The target was the HigA family addiction module antidote protein from Dyella telluris.

Target sequence: MMLLSIHPQLRIDDDVPLRAPATVLQLDHMIPEALTVAQLARRSGIPAWHLHRLLTGQPLYAEEAFRLAAALHTSPLYWLMLQARHDLEKFRRESMPGGLGVHST

Starting nanobody, numbered sequentially along the chain: QVQLVESGGGLVQAGGSLRLSCAASGFTSPLSYEAWYRQAPGKEREWVAAILIRTGITRYADSVKGRFTISRDNAKNTVYLQMNSLKPEDTAVYYCNVQVITSKYGSEHYWGQGTQVTVSA

Structure prediction before any mutation:
Amino acid sequence: MMLLSIHPQLRIDDDVPLRAPATVLQLDHMIPEALTVAQLARRSGIPAWHLHRLLTGQPLYAEEAFRLAAALHTSPLYWLMLQARHDLEKFRRESMPGGLGVHST
Amino acid sequence: QVQLVESGGGLVQAGGSLRLSCAASGFTSPLSYEAWYRQAPGKEREWVAAILIRTGITRYADSVKGRFTISRDNAKNTVYLQMNSLKPEDTAVYYCNVQVITSKYGSEHYWGQGTQVTVSA
Repeated sequence: MMLLSIHPQLRIDDDVPLRAPATVLQLDHMIPEALTVAQLARRSGIPAWHLHRLLTGQPLYAEEAFRLAAALHTSPLYWLMLQARHDLEKFRRESMPGGLGVHST
Repeated sequence: QVQLVESGGGLVQAGGSLRLSCAASGFTSPLSYEAWYRQAPGKEREWVAAILIRTGITRYADSVKGRFTISRDNAKNTVYLQMNSLKPEDTAVYYCNVQVITSKYGSEHYWGQGTQVTVSA
């Protein structure tokens, strides 16, 4: 059985921090503004229970991306790209024995 | 009884160091993150640093990057803020803040009482 190898052009750029969407939501947006889940729920229209799921690592999709973008002054594509980059890195890490860690800073 | 106890504040000369501690006790649910904020007299509270408890990932405000380090001692349930190369503009009351996940659908936020840091020129 051949091991999967990732083409170099599909690798995550080392100059851009790679973080899970939940990590970005908490560290880059909610914590700097001292924004609670209840406050973000009111601002975004995403129910608090759904935000809790997102913060525990559930995937986010277009509807959440649009609502977060409006509430946090980003583009919707920003959130979707974070999710996509996270999924690609997770696959790369899990498919390569002794693989590299996720870059974060 | 849920408690956050900050300590380690004080008076220090510019260029000096202090280590703040935030000891959490009485929590029956896991902590999600710990963060430090500060407020100088007459100014709005500003965020300083944060650590995600499960992953250990940290982030810092630009004004303190390279000078401050946040870390956690999981055995003591205590988070530290090591403050090096202190400047007079770092003078403030420093507050720790934690988020607790109370259920899959809920969370609570707790604030400490604050510890004074004063940096003299």

All structures and binding outcomes here were predicted by computer, and none was measured.

Within the binder, the Q99N mutation sharply decreased predicted affinity for the target. Gln99, in CDR3, had formed a hydrogen bond with target Gln26, and with asparagine there the nanobody could not be placed reliably. Asparagine keeps the amide but is one methylene shorter, so it may have fallen short of its partner. The starting design remained the template, the best design so far and the basis of the next variant.

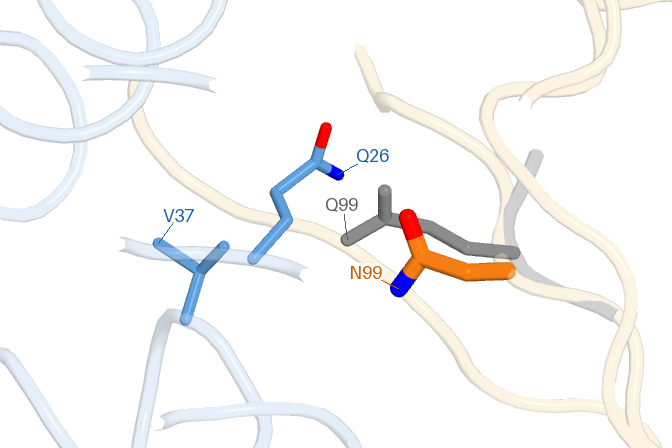
Q99N overlaid on the template's pose near target Gln26 and Val37, with the old side chain gray, the new one orange and target residues blue. Throughout, dashed lines are the polar contacts of just the one model drawn; the text goes by what most predictions agree on, which may be fewer bonds.

S32N/L52K/Y105W amounted to a large loss for modelled binding. In the template, Ser32 of CDR1 hydrogen-bonded to target Gln26, Leu52 of CDR2 lay against target Thr23, Gln26 and Leu27, and Tyr105 of CDR3 met target Trp49 while its backbone bonded to target His52. The variant had no dependable binding geometry. A lysine charge beside the target's Leu27 may have been costly, but the three effects could not be separated.

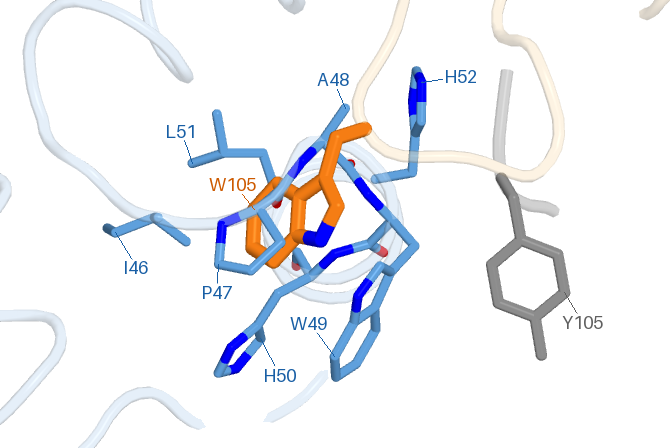
Y105W overlaid on the template's pose, with target Ala48, Trp49 and His52 among its neighbors.

With A35T made, binding was expected to be far poorer. Ala35 in CDR1 had only grazed target Ile31, and the threonine variant yielded no trustworthy complex. So faint a contact did not explain the drop, although there may have been too little room for a branched side chain.

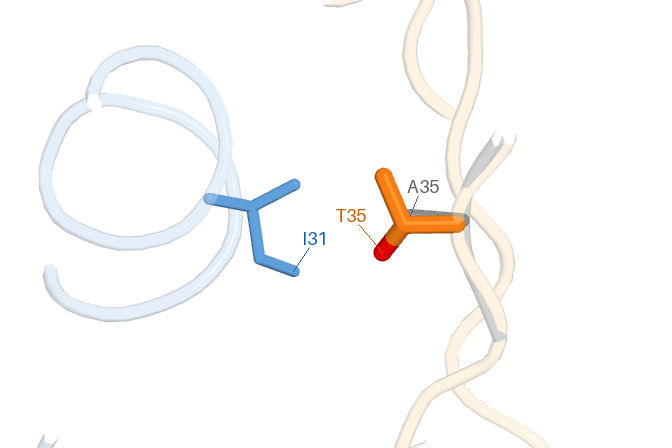
A35T overlaid on the template's pose beside target Ile31.

The Y33T/G106V/S107A variant was set against the template, and its computed binding was markedly inferior. Threonine preserved the contact that Tyr33 of CDR1 had made with target Ile31. In CDR3, however, the backbone hydrogen bonds from Gly106 and Ser107 to target His52 disappeared, and neither replacement touched the target consistently. Losing backbone bonds suggested a shift of the loop, though no single mutation could be blamed.

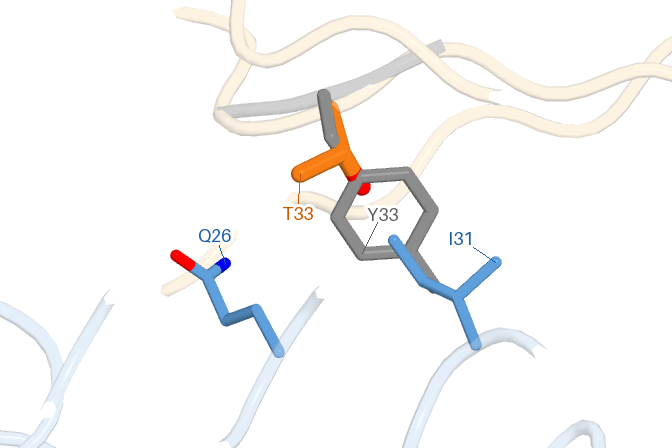
Y33T with target Gln26 and Ile31.

Swapping in S107F left the nanobody predicted to bind much like the template. The new CDR3 ring rested against target Val37, His52 and Leu55, but the backbone hydrogen bonds from binder residues 105, 106 and 107 to His52 were lost, as was the bond from binder Ser32 to target Gln26. Added nonpolar contact seemed to offset the polar losses, and the template was kept.

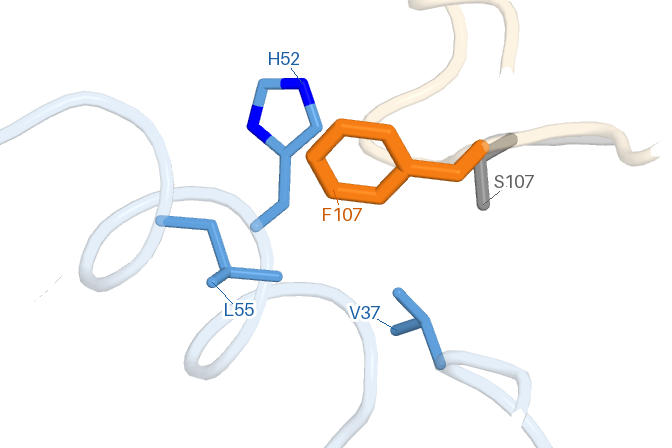
S107F with target Val37, His52 and Leu55.

Were Q99Y adopted, the target was expected to be held far more weakly. The mutation removed the CDR3 amide that bonded to target Gln26, and no convincing bound arrangement emerged. Since both a shorter amide and a bulky ring fared badly, this position appeared to need glutamine's particular reach and shape.

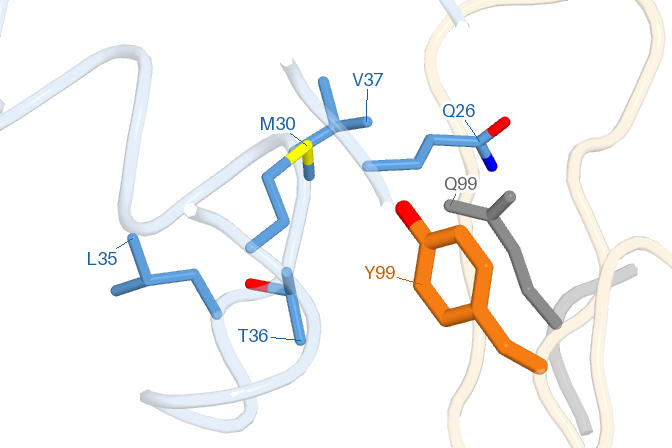
Q99Y with target Gln26, Met30, Leu35, Thr36 and Val37.

The L52I/Y105W/S107D mutations increased the binder's predicted affinity, and this variant became the template. In CDR2, Ile52 kept target Gln26 and Leu27 but let go of Thr23. In CDR3, Trp105 only brushed target Ala48, giving up tyrosine's contacts with Trp49 and His52. Asp107 traded serine's backbone bond to target His52 for contact with target Thr36 and Val37 and a hydrogen bond to the Val37 backbone, while binder Ile101 settled against target His52 and Leu55. A carboxylate is a good acceptor for a backbone NH, which may have helped, but the gain belonged to the three mutations together.

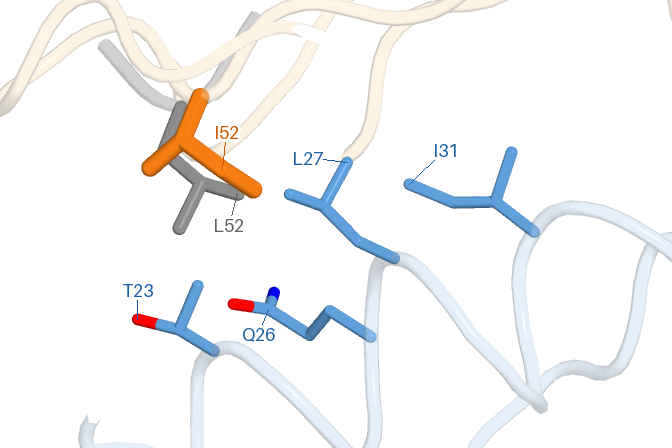
L52I with target Thr23, Gln26, Leu27 and Ile31.

G106S came out as a loss for predicted binding. Gly106 in CDR3 had skimmed target Val37, Ala48 and His52, whereas serine skimmed only His52. Binder Trp105 picked up target Arg53, but binder Ile101 lost target Leu55. Glycine allows backbone shapes that other residues resist, so even a small side chain may have reseated the loop.

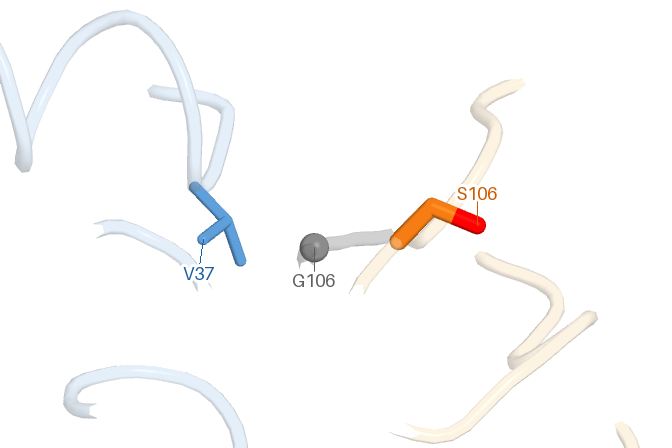
G106S beside target Val37.

Once D107F was made, binding was predicted to be poorer. Phenylalanine again lay against target Val37, His52 and Leu55, at the cost of aspartate's contact with Thr36 and its bond to the Val37 backbone. Binder Ile101 also parted from target Leu55. The ring that had matched serine in the earlier template did not match aspartate here, suggesting that the polar anchor was worth more than extra hydrophobic surface.

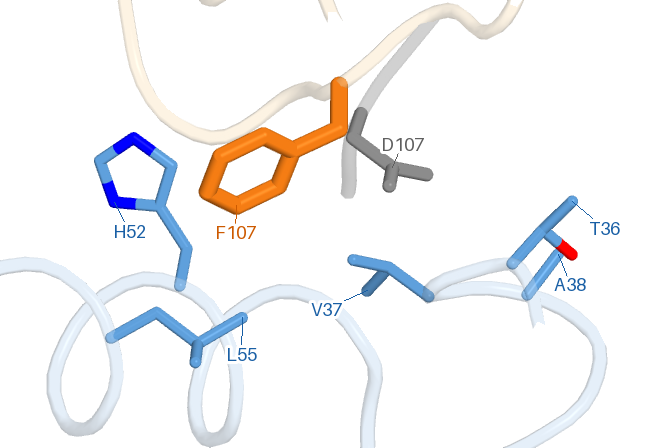
D107F with target Thr36, Val37, His52 and Leu55.

Compared with the template, the I57D variant showed superior computed binding and was carried forward. Ile57 in CDR2 had leaned on target Thr23 and Leu27. Aspartate kept Thr23, released Leu27 and reached target Arg19, forming a salt bridge. Pairing with that positive charge probably repaid the lost hydrophobic contact, a reminder to look for charged neighbors even where a nonpolar residue already fits.

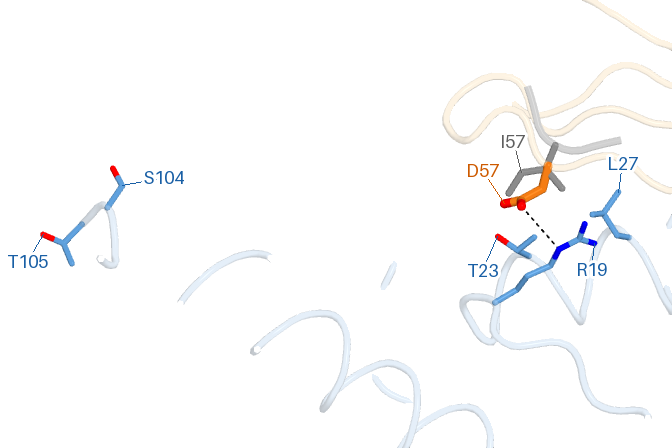
I57D with target Arg19, Thr23 and Leu27.

Introducing I52R/R59Y/D107W produced a much weaker predicted binder, with no reliable placement on the target. In the template, Ile52 touched target Gln26 and Leu27, and Asp107 bonded to the backbone of target Val37. Arg59, in CDR2, lay along target Leu27 and Asp28, hydrogen-bonding to the backbone of the first and forming a salt bridge with the second. All three sites changed chemistry at once, so their shares of the loss were unknown.

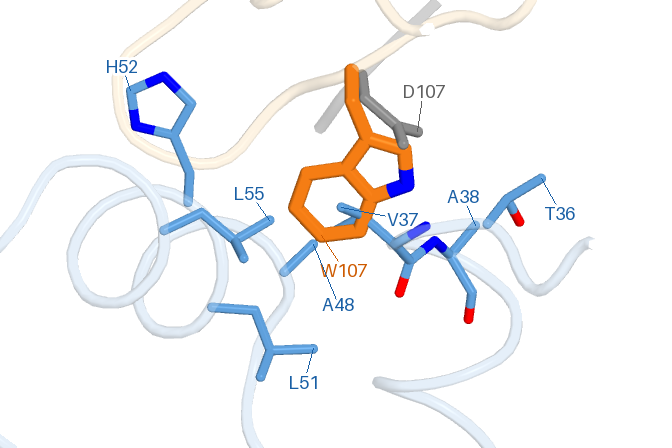
D107W overlaid on the template's pose near target Thr36, Val37, His52 and Leu55.

With I101K in place, the modelled hold on the target was far weaker. Ile101 in CDR3 had nestled against target His52 and Leu55, while lysine made only glancing contact with target Thr56. The hydrogen bond from binder Arg59 to the target's Leu27 backbone also vanished. A charged amine was probably a poor match for the nonpolar surface of Leu55.

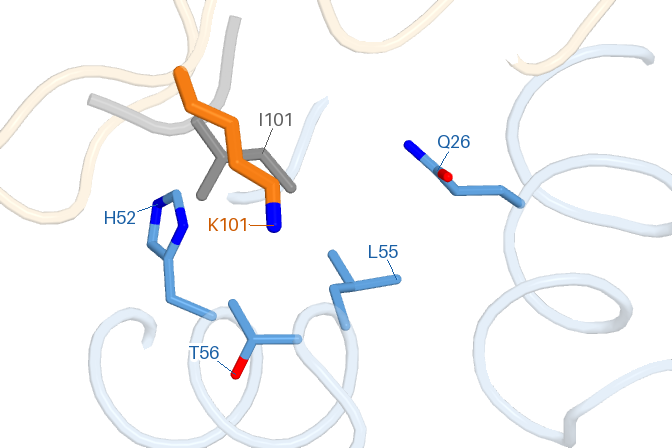
I101K with target Gln26, His52, Leu55 and Thr56.

In the binder's CDR3, G106D decreased predicted affinity. Glycine's faint contacts with target Val37 and His52 became similarly faint ones with Val37 and Ala38, and binder Trp105 came to rest on target His52. These contacts offered little explanation, but the result echoed serine's and supported the idea that the loop preferred glycine's flexibility or small size.

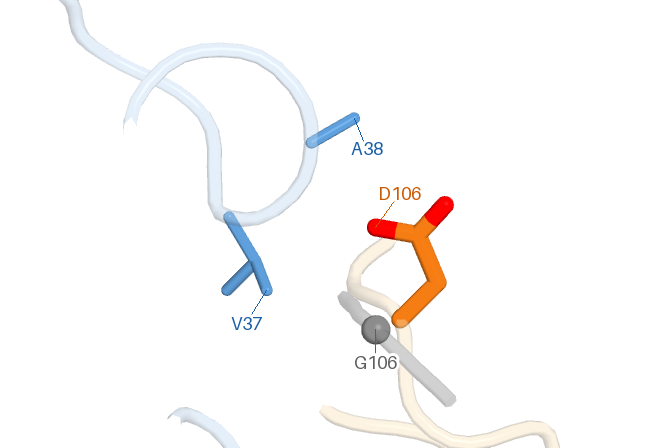
G106D with target Val37 and Ala38.

I101L registered as a gain for modelled binding and entered the template. Where isoleucine had met both His52 and Leu55 of the target, leucine engaged only Leu55, so the contacts alone did not account for the improvement. Moving the branch one carbon outward may have eased the fit of CDR3 while retaining the hydrophobic character that lysine had given up.

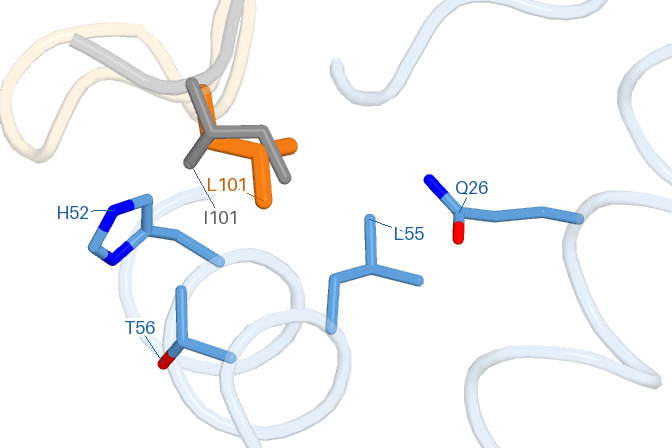
I101L with target Gln26, His52, Leu55 and Thr56.

When W105V was made, binding was expected to be comparable. Trp105 in CDR3 had only light contact with target Val37, Ala38 and Ala48, and valine still brushed Val37 and Ala48. That so large a ring could be removed with little effect suggested that it contributed little in this template. Trp105 was retained.

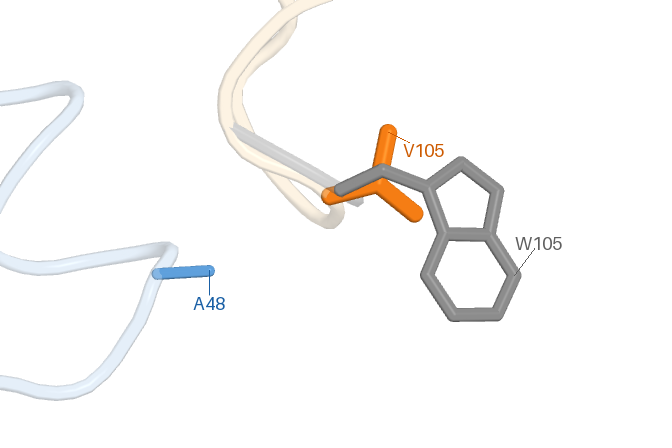
W105V beside target Ala48.

Set beside the template, the R59K variant was essentially indistinguishable in predicted binding. Lysine at this CDR2 position kept the contact with target Leu27 and the salt bridge to target Asp28, though not the hydrogen bond to the Leu27 backbone. The positive charge thus seemed to matter more than that extra bond. Arg59 stayed in the template.

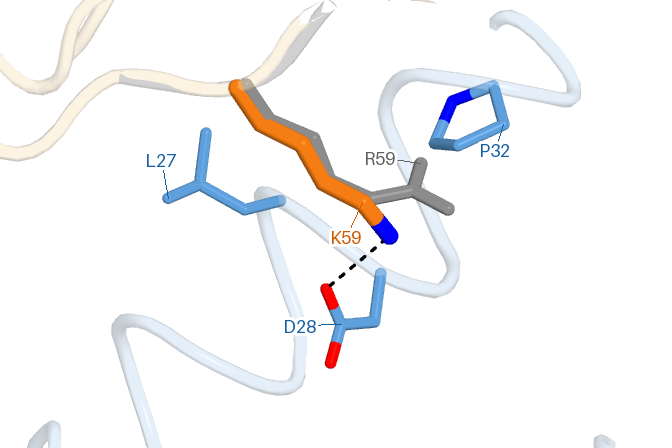
R59K with target Leu27, Asp28 and Pro32.

With A35G/R59K/S103L swapped in, the nanobody ended up a far weaker binder in the prediction. Gly35 lost alanine's slight touch on target Ile31, and framework Tyr37 lost contact with target Ala34. Binder Lys59 still paired with target Asp28, and Leu103 in CDR3 pressed against target His52, where serine had merely grazed Trp49 and His52. Because R59K alone had been tolerated, suspicion fell on the other two mutations or on the combination. Glycine might, for example, have loosened the strand carrying Tyr37.

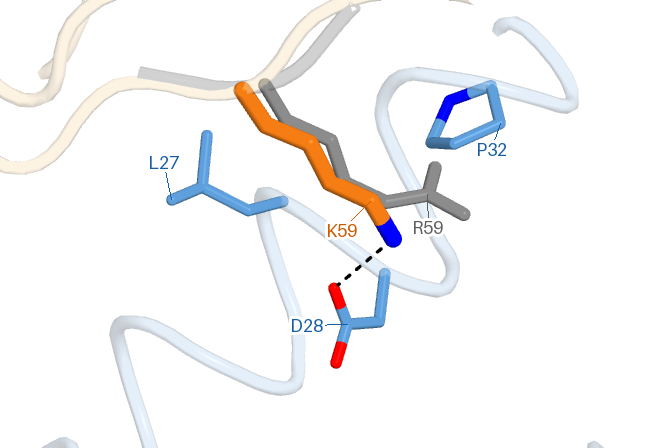
R59K within the triple variant, with target Leu27, Asp28 and Pro32.

Were A50R/S103D/G106S adopted, the predicted grip on the target would be much looser. Ala50 in CDR2 had sat against target Ile31, while in CDR3 Ser103 lightly touched target Trp49 and His52, and Gly106 skimmed target Val37, Ala48 and His52. No credible complex was obtained for the variant. Arginine may have crowded Ile31, and G106S had already been unfavorable in an earlier template, but the individual contributions were unresolved.

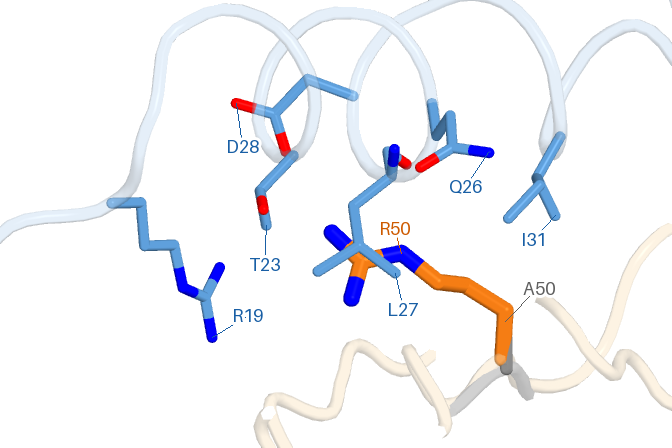
A50R overlaid on the template's pose near target Gln26, Leu27, Asp28 and Ile31.

The best design overall carried L52I/I57D/I101L/Y105W/S107D. Its predicted binding was far better than that of the starting nanobody, and its interface was modelled with confidence.

Final sequence: QVQLVESGGGLVQAGGSLRLSCAASGFTSPLSYEAWYRQAPGKEREWVAAIIIRTGDTRYADSVKGRFTISRDNAKNTVYLQMNSLKPEDTAVYYCNVQVLTSKWGDEHYWGQGTQVTVSA

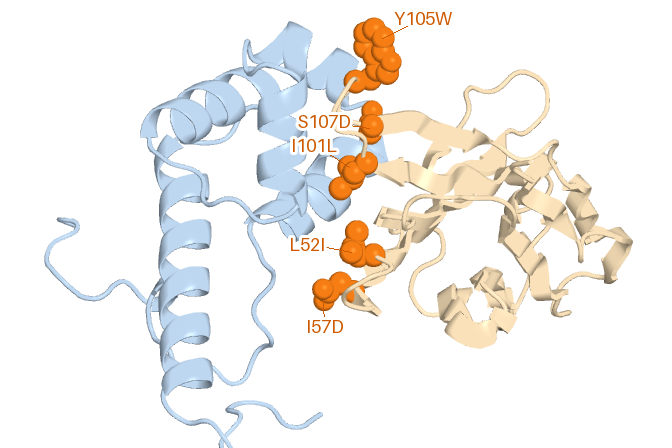
The whole final complex, with the target pale blue, the binder pale orange and the side chains that differ from the start as orange spheres.

The predictions favored a binder that surrounded target Ile31 with Tyr33, Trp47 and a small Ala50, while Tyr37 hydrogen-bonded to the Ile31 backbone, although none of these positions was tested alone. Target Gln26 was met by hydrogen bonds from binder Ser32 and Gln99, and Ile52 supplied an aliphatic surface against target Gln26 and Leu27. In CDR2, complementary charges were preferred: aspartate at 57 for target Arg19, which also bonded to the backbone of binder Thr58, and arginine or lysine at 59 for target Asp28. In CDR3, the favored pattern was leucine at 101 against target Leu55, glycine at 106, and aspartate at 107 bonding to the backbone of target Val37, with His109 resting on target Thr36. Binder position 105 accepted either tryptophan or valine.

The predictions argued against shortening or enlarging the binder's Gln99, putting threonine at 35 or lysine at 101, adding a side chain at 106, and exchanging Asp107 for an aromatic ring. Long, positively charged residues at binder positions 50 and 52 also looked best avoided, though they were seen only alongside other mutations.